The binder covers a face of the ribosome maturation factor RimP where a helix lies beside a strand, with acidic side chains scattered among nonpolar patches. All structures and outcomes here are computed by a model, and real binding may differ.

Target sequence: MFVHEFIDSKHSEIEAIVKQQGAKLYEVSYVREAGNNILRVVVDTEKGIDLDTCVNISDALSVLLDEENTTDDEYFLDVCSPGAEKPLLDIDDVKAAIGNYIAFEFLVPTNGLDEIQGDLEAVNDDVLQVKYNQKGRFKTINVPYNEIKSIRLAVKF

Starting binder sequence: MSEKRRKLREFLKDPENREKIREALERANPGEVIEVESSDGDFSLEVEVREDGPSFRLIPPLREPRR

Predicted structure:
Amino acid sequence: MFVHEFIDSKHSEIEAIVKQQGAKLYEVSYVREAGNNILRVVVDTEKGIDLDTCVNISDALSVLLDEENTTDDEYFLDVCSPGAEKPLLDIDDVKAAIGNYIAFEFLVPTNGLDEIQGDLEAVNDDVLQVKYNQKGRFKTINVPYNEIKSIRLAVKF
Amino acid sequence: MSEKRRKLREFLKDPENREKIREALERANPGEVIEVESSDGDFSLEVEVREDGPSFRLIPPLREPRR
């Protein structure tokens, strides 16, 4: 079984392993970097991923990989945290991001805007209150979560 | 492939190696890559504090460590 076929066929099992170790799965990919094949598993926890959690996930995934007998090229297993622009995958992630700078895209462009970047001030009844700067003026928008196409942490410069 | 995965697992399960990684993460500047060698010198791992935020990454070796 090729590694990319393993990813596609075993995604639910990978996610279950990550969840059992107290983390949330953000990405599984198979990439080539600097001449090495890398199976990358991006995970996080509410407090941020720590080394011990990475070790536990790596151990459990290695058992699964050995059981499936993946056969092609040599590859590394890389269990890592998201970058500074972590995707917020559900409303619980969004609530945990209160007080942080975020970026979100509208499902349907609203008032000529595709995206807003701003400070997430509150989440009430799944409605996000976001303070953003539009051409030097601070504004506040209240946007229901179900009107958001995607949302992530963002870097304020 | 099991040999590379086994080596990485053994490295990470050693409390002394984990402590070295924690120390490297504490002193690293964002985007800096610090090499962490096993106590016996037979395996190494690169540690990076991500320049785009407070996260970190453990970078697998580009080649097999020397024995």
């Amino acid at each position: 079984m090729f590694v990319h076929e393993f990813i596609d066929s075993k995604h639910s099992e990978i996610e279950a392993i990550v969840k059992q170790q107290g983390a949330k799965l953000y990405e599984v990919s198979y990439v080539r970097e600097a001449g090495n094949n890398i199976l990358r598993v991006v995970v996080d926890t509410e407090k941020g991923i720590d080394l011990d959690t990475c070790v536990n996930i790596s151990d459990a995934l290695s058992v699964l990989l050995d059981e499936e007998n993946t056969t092609d090229d040599e590859y590394f297993l890389d269990v890592c945290s998201p970058g500074a622009e972590k995707p917020l995958l559900d409303i619980d992630d969004v609530k945990a991001a209160i007080g942080n700078y975020i970026a979100f895209e509208f499902l349907v462009p609203t008032n000529g805007l595709d995206e807003i970047q701003g400070d997430l001030e509150a989440v009430n009844d799944d409605v996000l209150q976001v303070k953003y700067n539009q051409k030097g003026r601070f504004k506040t928008i209240n946007v229901p979560y179900n009107e958001i196409k995607s949302i992530r942490l963002a870097v304020k410069f | 492939m099991s040999e590379k995965r086994r080596k990485l697992r053994e490295f990470l399960k050693d409390p002394e190696n984990r402590e070295k990684i924690r120390e490297a993460l504490e002193r690293a500047n964002p985007g800096e890559v610090i090499e962490v060698e096993s106590s016996d010198g037979d395996f190494s791992l690169e540690v990076e504090v991500r320049e785009d935020g407070p996260s970190f990454r453990l970078i697998p070796p580009l080649r097999e460590p020397r024995r």

Each mutant is made from the working design, the best so far, and compared with it. Residues belong to the binder unless assigned to the target.

The first mutant combines R18G, S55N and F56K. R18 forms a salt bridge with target D52, S55 grazes target S81 and P82, and F56 packs against target D50 and L51. The calculation disfavors the mutant, and the starting design stays. The model cannot place it reliably; losing a salt bridge and burying a lysine could both contribute.

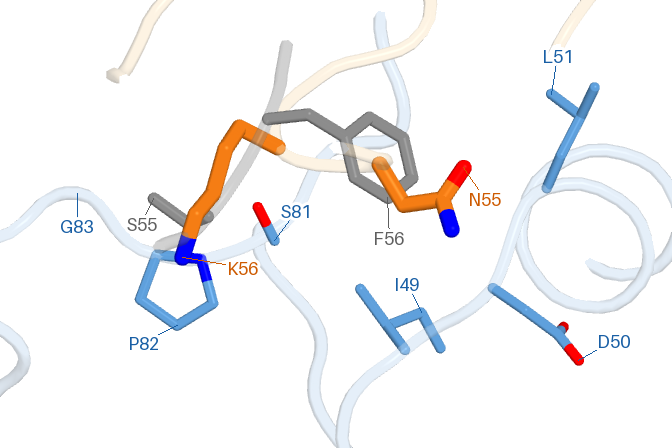
F56K and S55N near target I49, D50, L51 and S81, with old side chains gray, new ones orange and target residues blue. In every panel, a dashed line is a polar contact in that particular model; only those that persist from model to model count as bonds in the text.

Next come K13R, E46L and P60V. K13 pairs with target D59, E46 has no lasting contact, and P60 rests on target F76. The combination is computed to be favorable and becomes the working design. The binder shifts: R13 keeps the salt bridge, L46 brushes target F76, and V60 makes a backbone hydrogen bond with target L77. Unlike proline, valine has an amide hydrogen to offer a neighboring strand, a plausible advantage, though its share is not isolated.

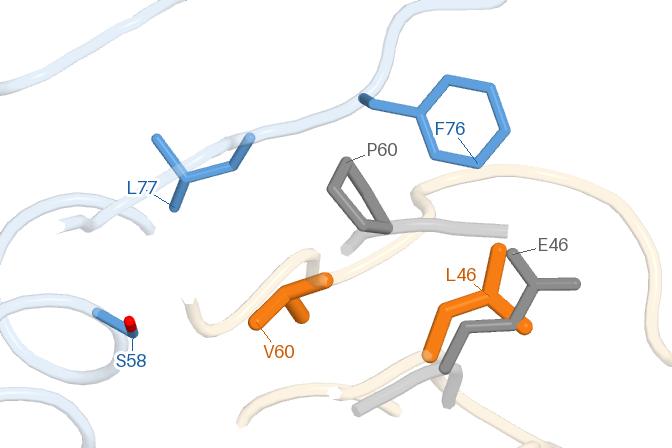
P60V and E46L near target F76 and L77, with the old binder superposed on the new pose.

R13K, R18A and F56K alter the partners of target D59, of target D52, V55 and N56, and of the patch around target L51, respectively. By the model, this mutant is far less likely to bind, and it is dropped. Again no reliable pose emerges. Both such mutants remove R18 and put lysine at 56, so those effects cannot be separated.

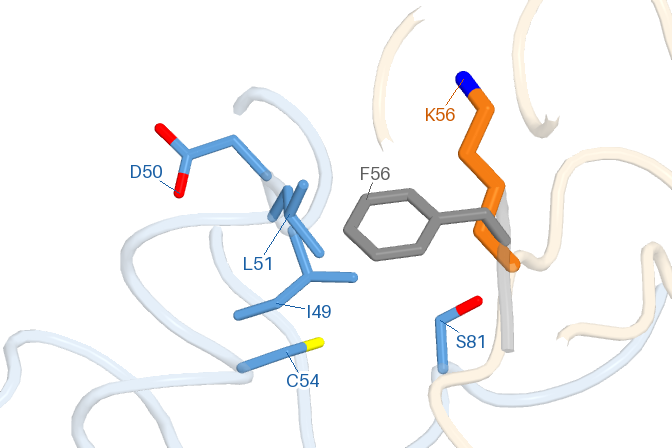
F56K beside target I49, D50, L51, C54 and S81.

I21L changes a helix residue that packs against target L51. The calculation favors it, and it is kept. Leucine touches the same residue, while R5 gains packing on target S62 and R57 loses a salt bridge to target E33. Leucine may fit the space better, but the contacts give no clear explanation.

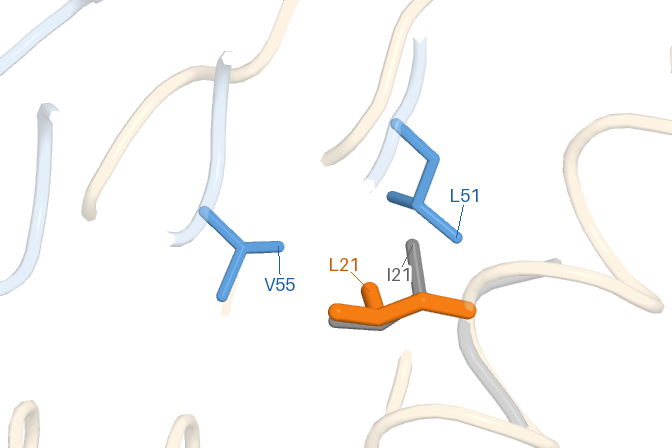
I21L beside target L51 and V55.

F56V and R63G change a strand residue lying on target L51 and C54 and a loop residue with no steady partner. The pair is computed to be favorable and is carried forward. V56 packs on target D50 and C54, G63 skims target residues 72 to 75, and L58 and I59 gain packing on target C54 and D78, respectively. The smaller residues may let the strand settle closer.

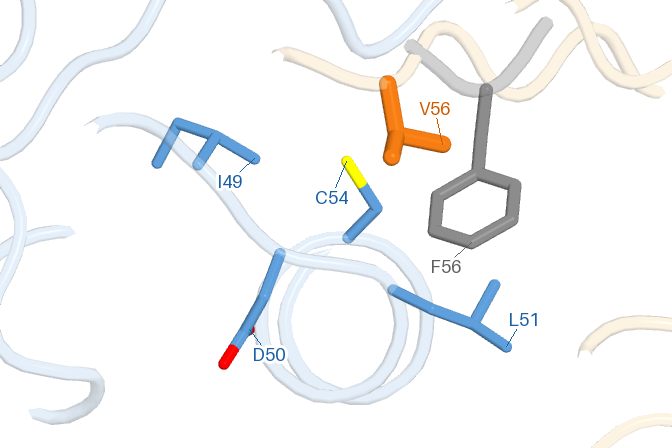
F56V near target D50, L51 and C54, with the old binder superposed on the new pose.

Further along that strand are P61Q and L62Y. P61 sits on target F76, while L62 packs on target Y75 and L77 and bonds to the former's backbone. This mutant is strongly disfavored and set aside. The local contacts survive, and Q61 adds a hydrogen bond to target E74, but K4, R9 and L12 each lose a contact. Tyrosine's bulk or the loss of proline's rigidity may disturb the neighboring helix.

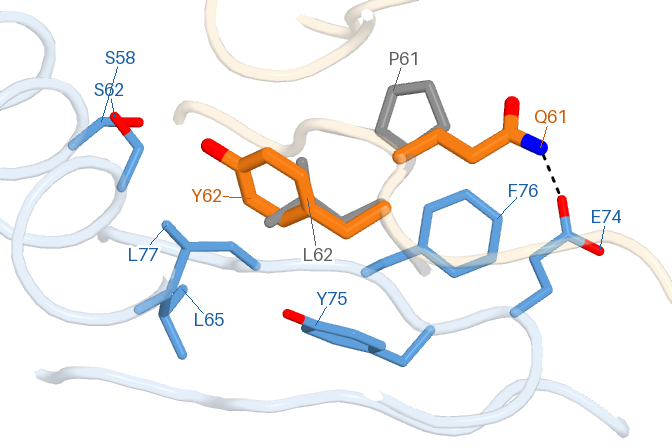
L62Y and P61Q near target S62, E74, Y75, F76 and L77.

R13W replaces a salt bridge partner of target D59. The model rates the mutant less likely to bind, so arginine remains. Tryptophan scarcely reaches the aspartate, and R9 loses its hold on target S62. The charge pair probably helps seat this helix.

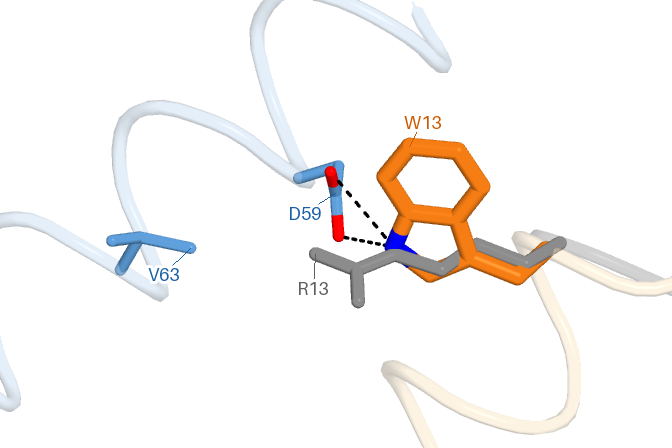
R13W near target D59 and V63.

N17D and L25V alter a residue with no steady contact and one that packs on target L51. Favored by the calculation, both enter the working design. D17 still has no partner and V25 still meets target L51, so the contacts do not explain the gain.

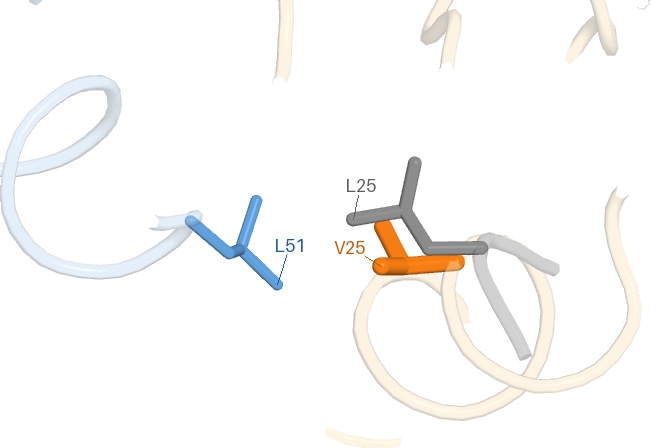
L25V beside target L51.

The next mutant carries L21K and L58Q. L21 now only grazes target L51 and V55, whereas L58 packs on target C54 and V55 and bonds to the backbone of target V79. The result is computed to be highly unfavorable, and both leucines stay. The binder slides, with Q58 bonding to target S58 and the backbone of target L77, and V56 taking over at target V79. Polar side chains on this nonpolar patch may push the strand out of register.

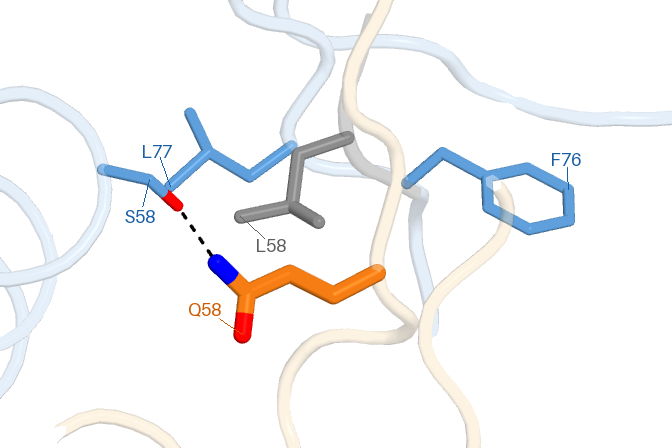
L58Q near target S58, F76 and L77, with the old binder superposed on the new pose.

L12F, V60A and E64D follow. L12 lies on target V55, S58 and D59; V60 makes a backbone bond to target L77, as E64 does to target D72 and E74. The calculation is indifferent, and none is adopted. F12 and A60 preserve their contacts, while D64 touches only lightly. Position 60 may matter more for its backbone than its side chain.

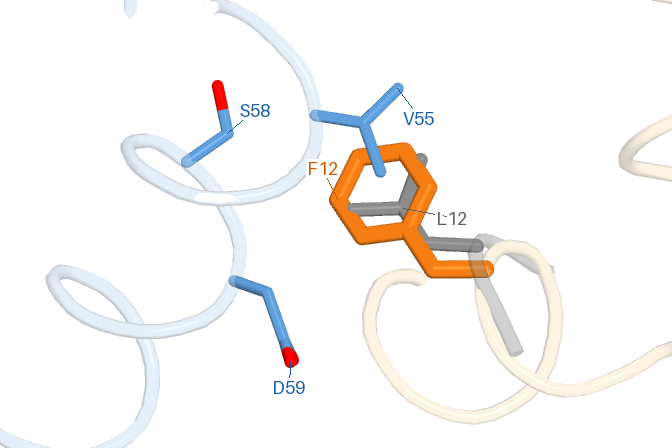
L12F beside target V55, S58 and D59.

I34V shortens a strand residue with no lasting target contact. Predicted binding is essentially unchanged, and isoleucine stays. Valine also makes no steady contact, and its similar branching probably suits the strand equally well.

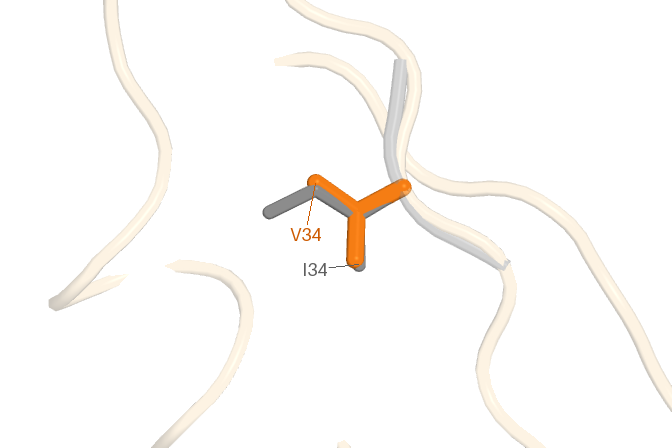
I34V, with no target residue close enough to be drawn.

R9F and R57K replace two arginines. R9 hydrogen bonds to target S62 and pairs with target D66; R57 pairs with target D78 and packs on target C80. The mutant is computed to be unfavorable and is discarded. K57 reproduces the old contacts, but F9 merely brushes target D59. Losing the polar bonds at 9 is the likelier cause, though it is not tested alone.

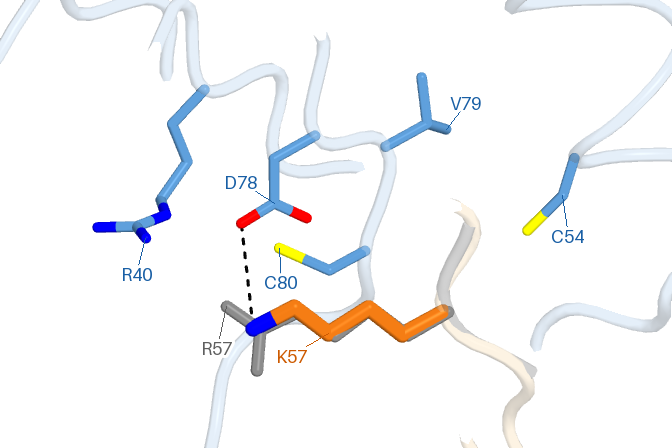
R57K among target R40, D78, V79 and C80.

Of the residues changed by K4N, E10R and E48Q, only K4 has a steady contact, a salt bridge to target E74. By the model this mutant is more likely to bind, and it becomes the working design. N4 hydrogen bonds to the same glutamate, R10 and Q48 find no partner, and L62 gains packing on target S62. The more positive net charge may suit this acidic surface.

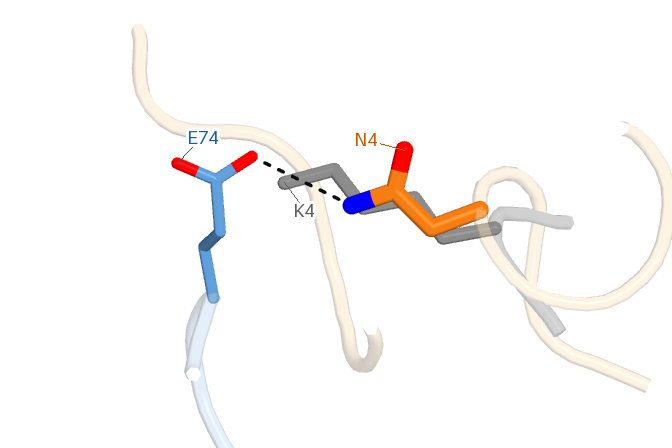
K4N beside target E74.

K20L alters a helix position with no steady partner. The calculation neither favors nor disfavors it, and it is not kept. Leucine makes no lasting contact either, and the small rearrangements elsewhere appear to matter little.

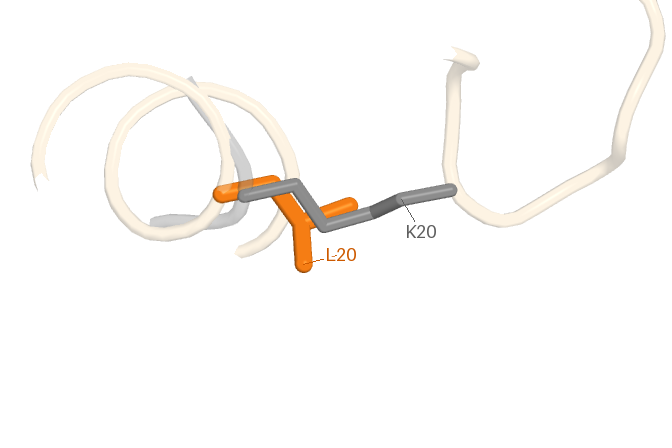
K20L, with no target residue near enough to be shown.

R18L and V47A remove a salt bridge to target D52 and a slight contact with target L51. The mutant is about as likely to bind, by the model, so the working design stands. Neither new residue holds the target, although L58 gains packing on target L51. The salt bridge seems dispensable here, which casts more suspicion on F56K in the earlier mutants.

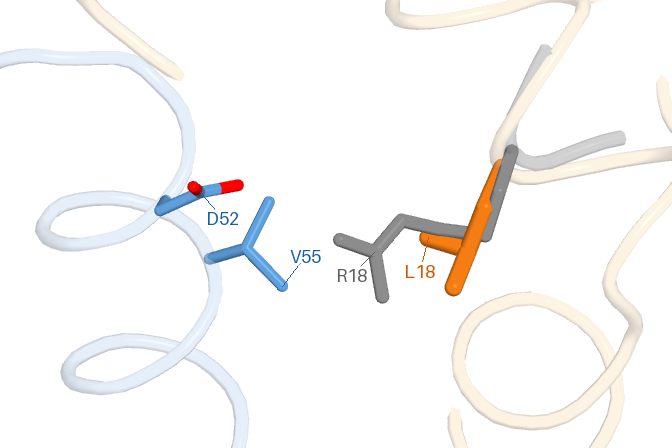
R18L near target D52 and V55.

L21Y changes the leucine packed against target L51. The calculation strongly disfavors it, and leucine is retained. Tyrosine reaches both target L51 and V55, but R18, R50 and V56 all lose contacts. The larger, partly polar side chain probably wedges the surfaces apart.

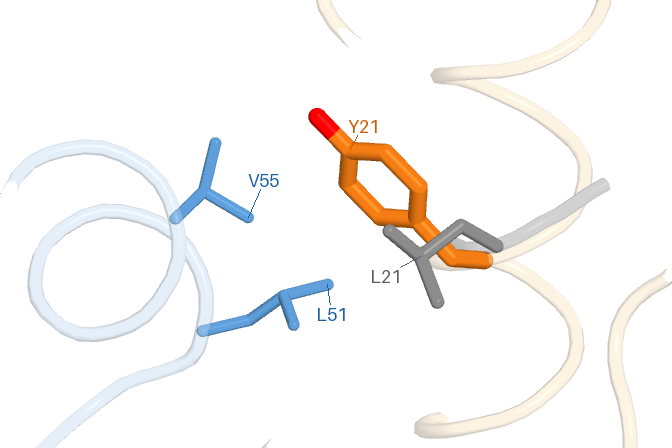
L21Y beside target L51 and V55.

R50M and G53D lie in a loop, where R50 hydrogen bonds to target S81 and G53 has no steady contact. This pair is computed to be favorable and is adopted. M50 packs on target A84, and D53 grazes target S81. Elsewhere, V33 meets target V155, L46 meets target F157, and R57 meets target A84. The broader nonpolar contact may outweigh the lost hydrogen bonds.

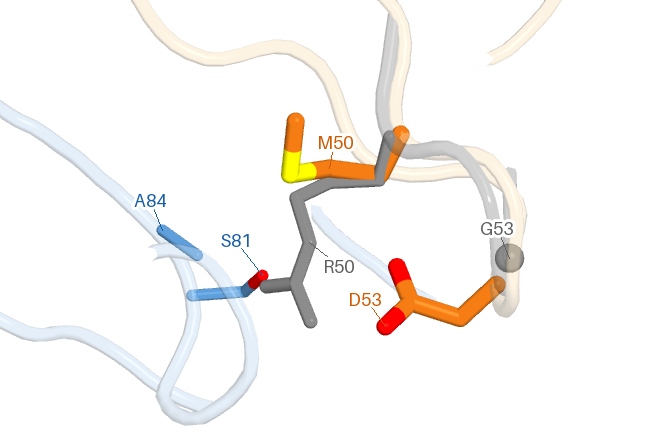
R50M and G53D near target S81 and A84, with the old binder superposed on the new pose.

That mutant is the best overall, with a confidently modelled interface, and is predicted to be far more likely to bind than the starting design.

Final binder sequence: MSENRRKLRRFLRDPEDREKLREAVERANPGEVIEVESSDGDFSLLVQVMEDDPSVRLIVPLGEPRR

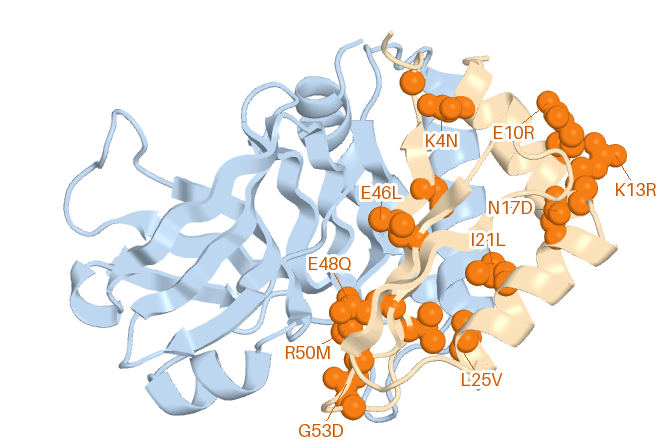
The final complex, with the target pale blue, the binder pale orange and side chains that differ from the start as orange spheres.

The predictions favor a binder that lays a strand along the target's own, with backbone bonds from positions 58, 60 and 62 to target V79, L77 and Y75. Medium-sized aliphatic side chains at 21, 25, 56 and 58 cover target L51, C54 and V55, while P61 and L62 fit against target F76, Y75 and L77. Nonpolar residues at 33, 46, 50 and 59 extend the interface to target A84, V155 and F157.

Around this core, the model favors basic or hydrogen-bonding partners for the target's acids: N4 for target E74, R5 for target D59, and R57 for target D78 and E85. Arginines at 9 and 13 fare better than aromatic replacements, although neither holds a steady contact in the final pose. The clearest mutations to avoid are L21Y and R13W. On the weaker evidence of combined mutations, the predictions also argue against lysine at 21 or 56, glutamine at 58, and P61Q together with L62Y.